# Fitting a minibinder to a DUF488 protein

A tryptophan offers its broad indole ring from a loop of a bacterial DUF488 domain-containing protein. A second tryptophan and a mix of charged side chains share the site, which faces a helical minibinder of 88 residues.

Target sequence: MIQIKRAYEAPTEQDGYRVLVDRVWPRGKSKESEKLDEWLKEVAPSTELRKWFNHEANKYPEFKQKYQEELKHEPTATAFKQLQTIVKNQPVVTLVYGAKDTVHNQAVVLKELLEK

Starting binder: MFEAARESFLKNEDATNEQILNGFIFEIAMALKRRGLLSLLSKKWLDEFFGFWQKKIKAAKNREEVEALMKEMGDEIMARFEKEKRLQ

Co-folded model of the target and the binder:
């Protein structure tokens, strides 16, 4: 079972295995408050892609296509394989992300790919 | 031990010093966990260690000071590990 949750929502036991899928650490959050089991920085969109996207919802279809292409190449491909292994081995995985837009972000893309 | 992680964090121009610090603290904790070292160190010592360094790096004024403090933090935790290994 794969869930997504903002880094700024309180962790719960229902989150299971918590994986941060952002390249940078969430503002104002400590290791203790995030309760992460893993941080896969390399699975996150490249800095260049994130800056290009700049949280602009109208760019999301193209962002998704570009991000899916990044996931096919190193170092992102190895990180995505690590994420697939985590999902295979854990009954519940929560992908943690920092973006305010809960619909148009990299965690949504990852969840869709992992559920296929 | 932590040189590659330090370099990686310091390259991120969009991250604040606080974000870099908290991320690096997480990486140290994970490295200790993966090596089975968290059980060798008391929770109290770990809380005091990370709290002390969090305050020092939060007070840093530039990226050079953050880099120097991250190196000191990594060196201190490694020295503590070597001490605990000798006592086993």
């Amino acid at each position: 079972m794969i869930q997504i949750k903002r880094a700024y929502e309180a962790p719960t036991e229902q989150d299971g295995y918590r994986v941060l899928v952002d390249r940078v650490w969430p503002r104002g959050k400590s290791k203790e408050s995030e309760k992460l089991d893993e941080w896969l920085k390399e699975v996150a969109p490249s800095t260049e892609l994130r800056k290009w996207f700049n949280h602009e919802a109208n760019k999301y279809p193209e962002f998704k296509q570009k991000y899916q292409e990044e996931l096919k190449h190193e170092p992102t491909a190895t990180a995505f394989k690590q994420l697939q292994t985590i999902v295979k081995n854990q009954p519940v995985v929560t992908l943690v992300y920092g973006a305010k837009d809960t619909v148009h972000n990299q965690a949504v893309v990852l969840k869709e790919l992992l559920e296929k | 031990m932590f040189e590659a992680a330090r370099e990686s964090f310091l390259k991120n121009e969009d991250a604040t010093n606080e974000q870099i610090l908290n991320g690096f603290i997480f990486e140290i904790a994970m490295a200790l966990k993966r090596r089975g070292l968290l059980s060798l160190l008391s929770k109290k010592w770990l809380d005091e260690f990370f709290g002390f360094w969090q305050k020092k790096i939060k007070a840093a004024k530039n990226r050079e000071e953050v880099e120097a403090l991250m190196k000191e933090m990594g060196d201190e935790i490694m020295a503590r590990f070597e001490k605990e290994k000798r006592l086993q």

Every structure and outcome here is a model's prediction, and none comes from an experiment. Each substitution is made in the working design, meaning the best binder so far.

## 1. F26H

Is a colleague right to expect weaker binding from F26H than from the starting design? Yes, predicted binding is far weaker, so Phe26 stays. From the binder's second helix, this ring packs against target Trp25, Lys31, Leu36, Glu38 and Trp39. The histidine variant cannot be placed with confidence. Its smaller, more polar ring probably suits these largely nonpolar contacts poorly.

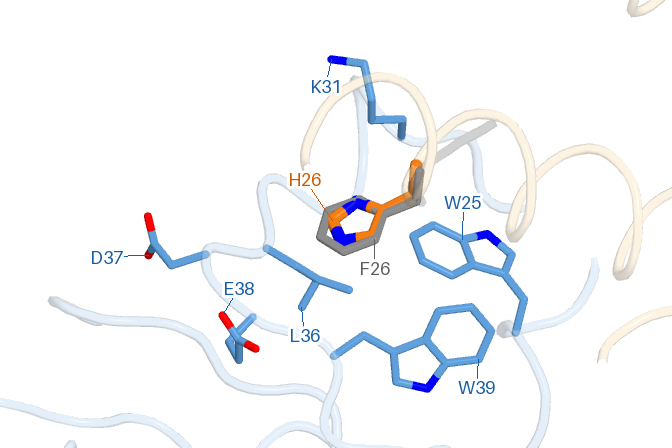
F26H near target Trp25, Leu36 and Trp39, with the old side chain gray, the new one orange and target residues blue. In every panel, a dashed line is a polar contact in that particular model; a bond that most other predictions lack is treated as absent in the text.

## 2. N12E

Would N12E bind less well than the working design? No, it is predicted to bind better, and it is kept. In a binder loop, Asn12 only grazes target Arg23 and Val24. Glu12 packs against both, hydrogen-bonds to target Thr47 and forms a salt bridge with Arg50, so added reach and negative charge plausibly explain the gain. Meanwhile, target Lys41 trades its salt bridge with binder Glu27 for a hydrogen bond with binder Ser8.

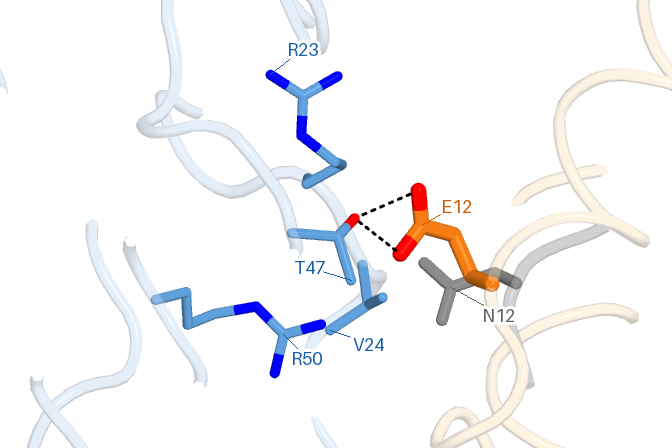
N12E with target Arg23, Val24, Thr47 and Arg50.

## 3. F9L

Does F9L leave the target more firmly bound? Yes, in the model, and it carries forward. On the binder's first helix, Phe9 lies against target Trp39 and Lys41, while Leu9 keeps the tryptophan contact. Lys41 switches back from binder Ser8 to Glu27. A smaller hydrophobic side chain may sit more comfortably against the indole.

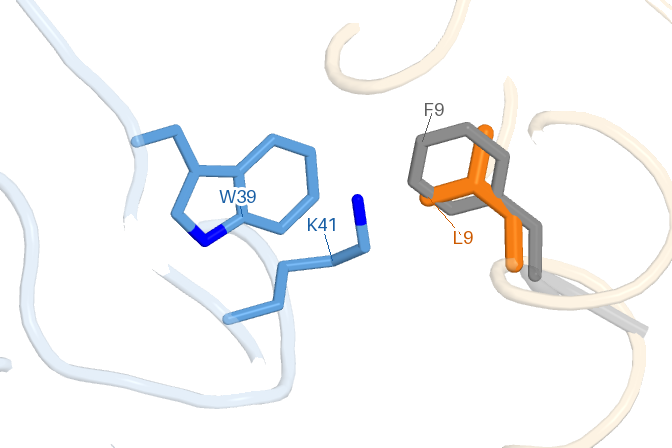
F9L beside target Trp39 and Lys41.

## 4. L21A

Is it true that L21A weakens binding? No, predicted binding strengthens, and Ala21 joins the working design. Neither side chain at this second-helix position makes steady contact with the target, so the contacts leave the gain unexplained.

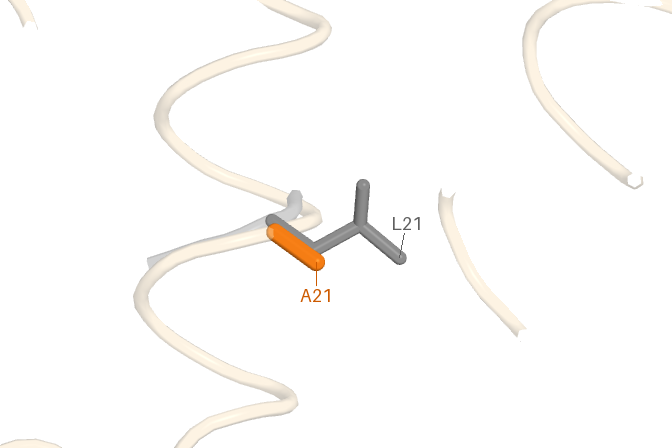
L21A, with no target residue close enough to draw.

## 5. A5D

Would A5D hold the target less well? No, it is expected to hold about as well, and Ala5 remains. This first-helix alanine has no lasting target contact, and aspartate only brushes target Lys41. Opposite charges apparently add little when they meet so loosely.

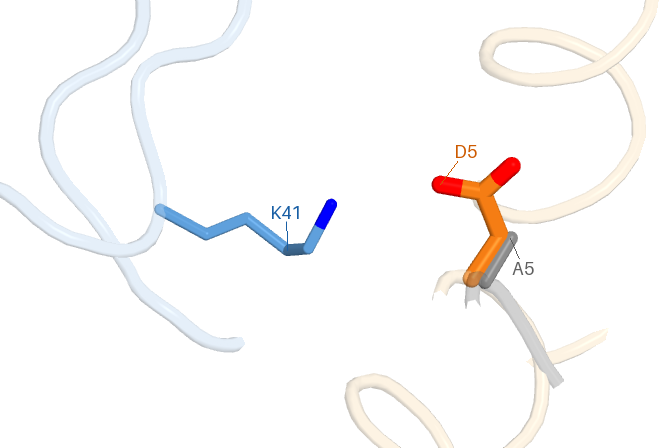
A5D near target Lys41.

## 6. F26L

Might F26L give a firmer hold than the working design? No, the computed hold is much weaker, and Phe26 is retained. Leucine still meets target Trp25, Lys31 and Trp39 but loses Leu36 and Glu38. Target Glu38 now packs against binder Met30 and gives up its salt bridge with binder Arg34. Taken with F26H, this suggests that the position needs a large nonpolar ring, since neither hydrophobicity nor aromaticity alone suffices.

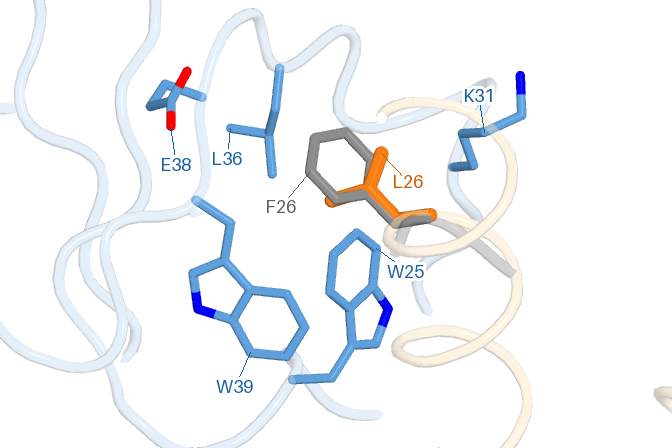
F26L among target Trp25, Lys31, Leu36, Glu38 and Trp39.

## 7. E27I and F81V

Should we agree with a colleague who expects poorer binding from E27I together with F81V? No, modelled binding is stronger, and both substitutions are kept. On the binder's second helix, Ile27 packs against target Trp39 as glutamate does, but forgoes the salt bridge to Lys41. Position 81, on the fourth helix, has no steady target contact before or after. A nonpolar neighbor may suit the tryptophan, but neither substitution can be credited alone.

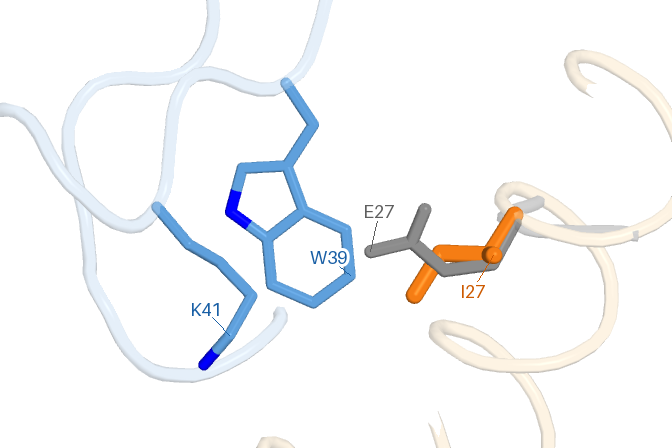
E27I beside target Trp39 and Lys41.

## 8. E13S

Would E13S bind less well than the working design? No, the prediction is about level, so Glu13 stays. This binder loop residue lightly touches target Lys51, and serine makes a hydrogen bond to it. The new bond may merely replace a loose charge attraction.

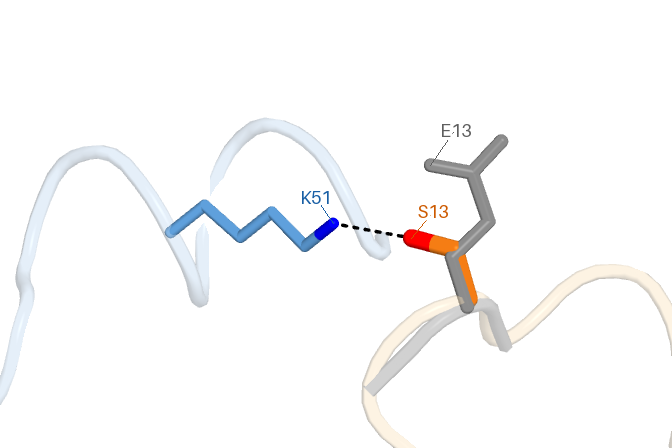
E13S with target Lys51.

## 9. I27Q

Is the target held more firmly after I27Q? No, about as firmly in the model, and Ile27 remains. Glutamine also rests against target Trp39, while binder Glu12 loses its packing against target Thr47. Position 27 appears to accept a polar side chain, which cautions against attributing the gain in design 7 to hydrophobicity.

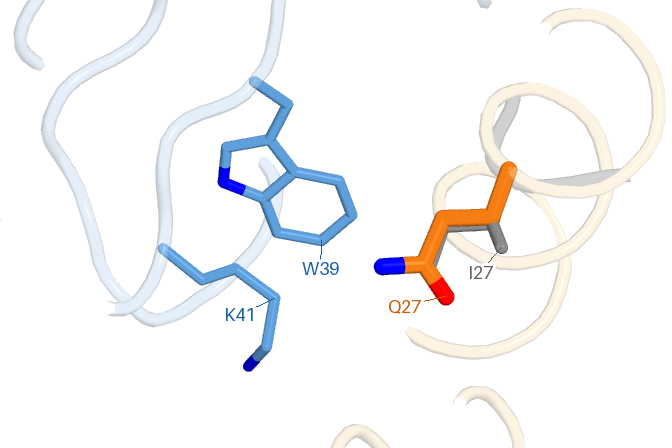
I27Q beside target Trp39 and Lys41.

## 10. I25E

Does I25E cost affinity, as a colleague suspects? No, predicted affinity is comparable, and the working design keeps Ile25. Either side chain packs from the second helix against target Lys31. Glutamate adds a salt bridge to that lysine but also comes close to target Glu32, so attraction and repulsion may cancel.

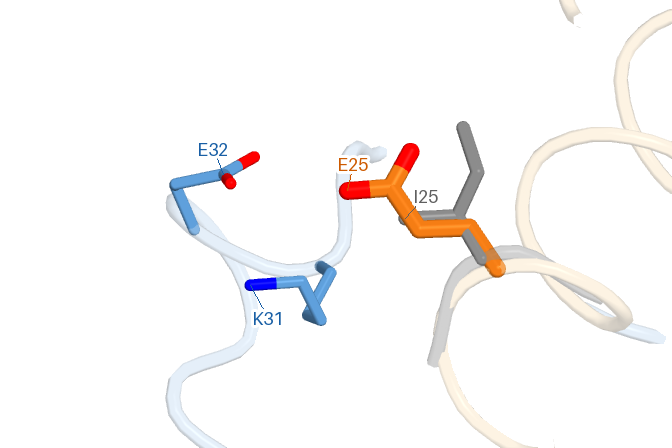
I25E near target Lys31 and Glu32.

## 11. E13P

Would E13P loosen the binder's hold? No, computed binding is about the same, and the substitution is not adopted. Proline skims target Thr47 as well as Lys51, which glutamate already grazes, and binder Glu12 stops packing against Thr47. With glutamate, serine and proline faring alike, this loop position seems to contribute little.

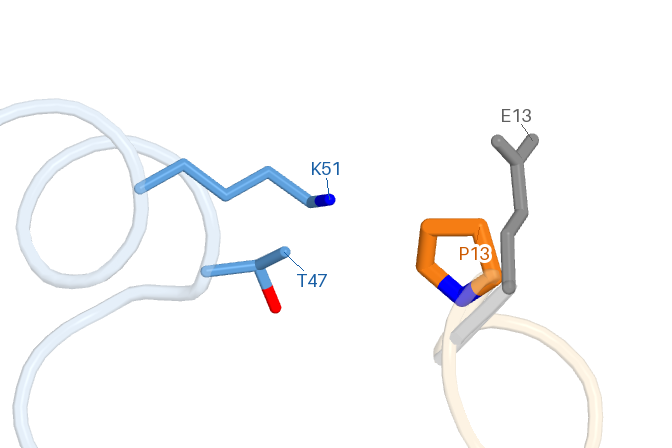
E13P with target Thr47 and Lys51.

## 12. D14K and F26I

Do D14K and F26I together tighten binding? No, predicted binding is far weaker, and both are set aside. In the working design, loop residue Asp14 forms a salt bridge with target Arg50, and binder Phe26 contacts both target tryptophans. The variant has no reliable placement. Lysine could repel the arginine, and isoleucine lacks the ring. The other substitutions at position 26 suggest that F26I could explain the loss, leaving the effect of D14K unknown.

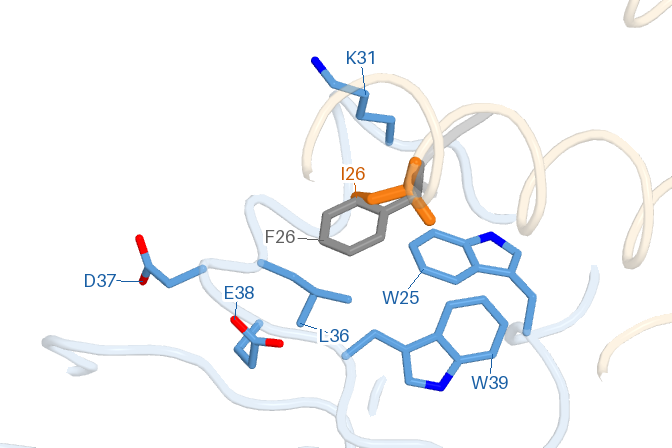
F26I among target Trp25, Lys31, Leu36 and Trp39.

## 13. G23W

Is it fair to expect poorer binding from G23W? Yes, it is far poorer in the model, so Gly23 stays. This second-helix glycine just touches target Trp25 and Trp39, and with tryptophan in its place no confident complex emerges. The helix probably passes too close to the target to admit so bulky a side chain.

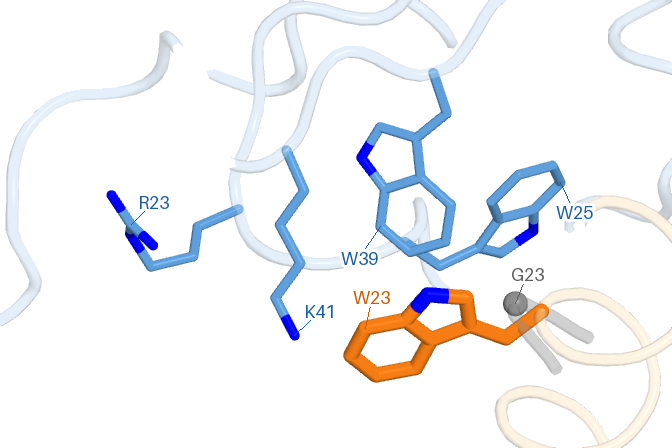
G23W with target Arg23, Trp25, Trp39 and Lys41.

## 14. N22G

Would N22G bind less well than the working design? No, it is predicted to bind about as well, and Asn22 is retained. From the second helix, asparagine packs against target Trp25 and hydrogen-bonds to the backbone of target Lys29. Glycine keeps only a faint contact with Trp25, so those interactions seem to bring little net benefit.

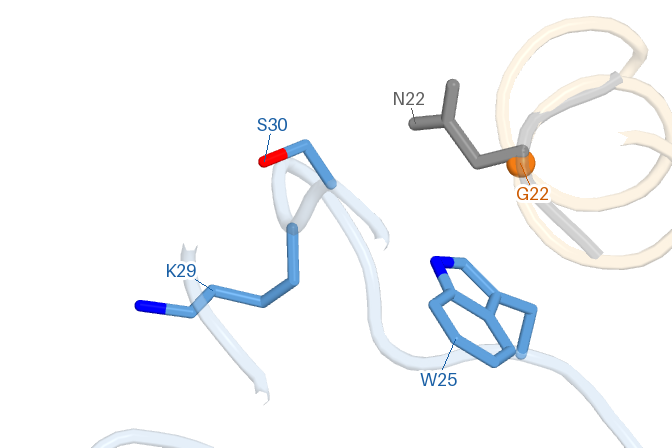
N22G near target Trp25, Lys29 and Ser30.

## 15. E12R

Does E12R secure the target more firmly? No, the expected hold is far weaker, and Glu12 stays. The glutamate lies against target Arg23, Val24 and Thr47 and pairs with Arg50, whereas the arginine variant finds no dependable binding position. A positive charge near the target's arginines is probably repelled, which fits the order here: acidic first, then neutral, then basic.

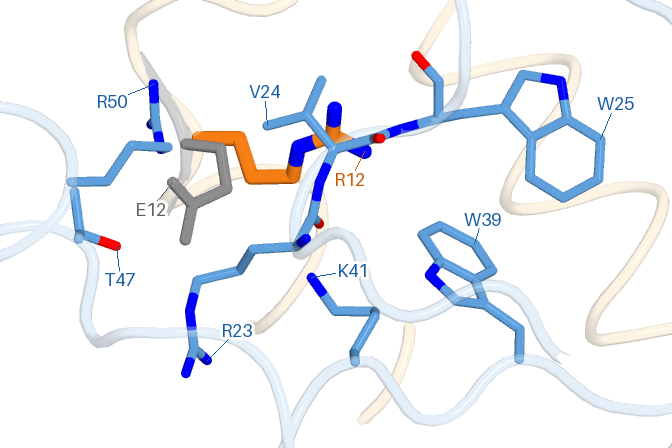
E12R laid onto the earlier design's pose, near target Arg23, Val24, Thr47 and Arg50.

## 16. M30S

Is a colleague correct that M30S weakens binding? No, modelled binding is comparable, and the working design is unchanged. Met30, on the binder's second helix, only brushes target Leu36 and Asp37. Serine makes no steady contact, and binder Arg34 loses its salt bridge to target Glu38. That bridge thus looks dispensable, and its loss is unlikely to be the main trouble with F26L.

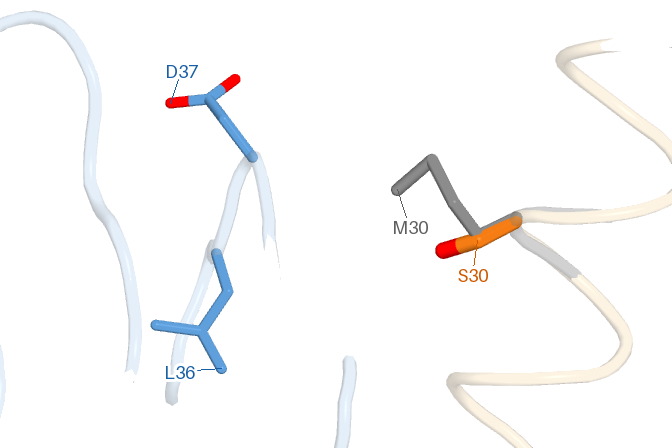
M30S beside target Leu36 and Asp37.

## What the target wants

The best design overall is design 7, which carries F9L, N12E, L21A, E27I and F81V. It is predicted to bind far better than the start, with a confidently modelled interface.

Final binder: MFEAARESLLKEEDATNEQIANGFIFIIAMALKRRGLLSLLSKKWLDEFFGFWQKKIKAAKNREEVEALMKEMGDEIMARVEKEKRLQ

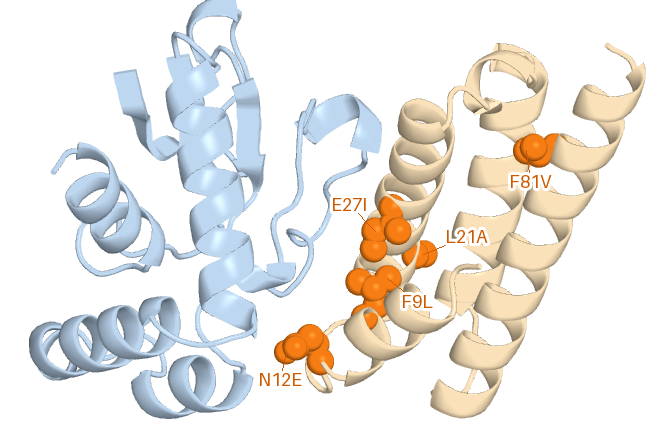
The final complex, with the target pale blue, the binder pale orange and side chains that differ from the start as orange spheres.

The predictions favor phenylalanine at binder position 26, against target Trp25 and Trp39, and glutamate at position 12, reaching target Thr47 and Arg50. Beside Trp39, they prefer leucine to phenylalanine at position 9 and accept isoleucine or glutamine at 27. Alanine is favored over leucine at 21 for reasons the contacts do not reveal. Binder Asp14 also pairs with Arg50, though its contribution is not isolated.

Binder positions 5, 13, 22, 25 and 30 tolerate the substitutions tried without benefiting. The predictions argue against replacing the ring at 26 with something smaller or more polar, adding great bulk at 23, or placing a positive charge at 12.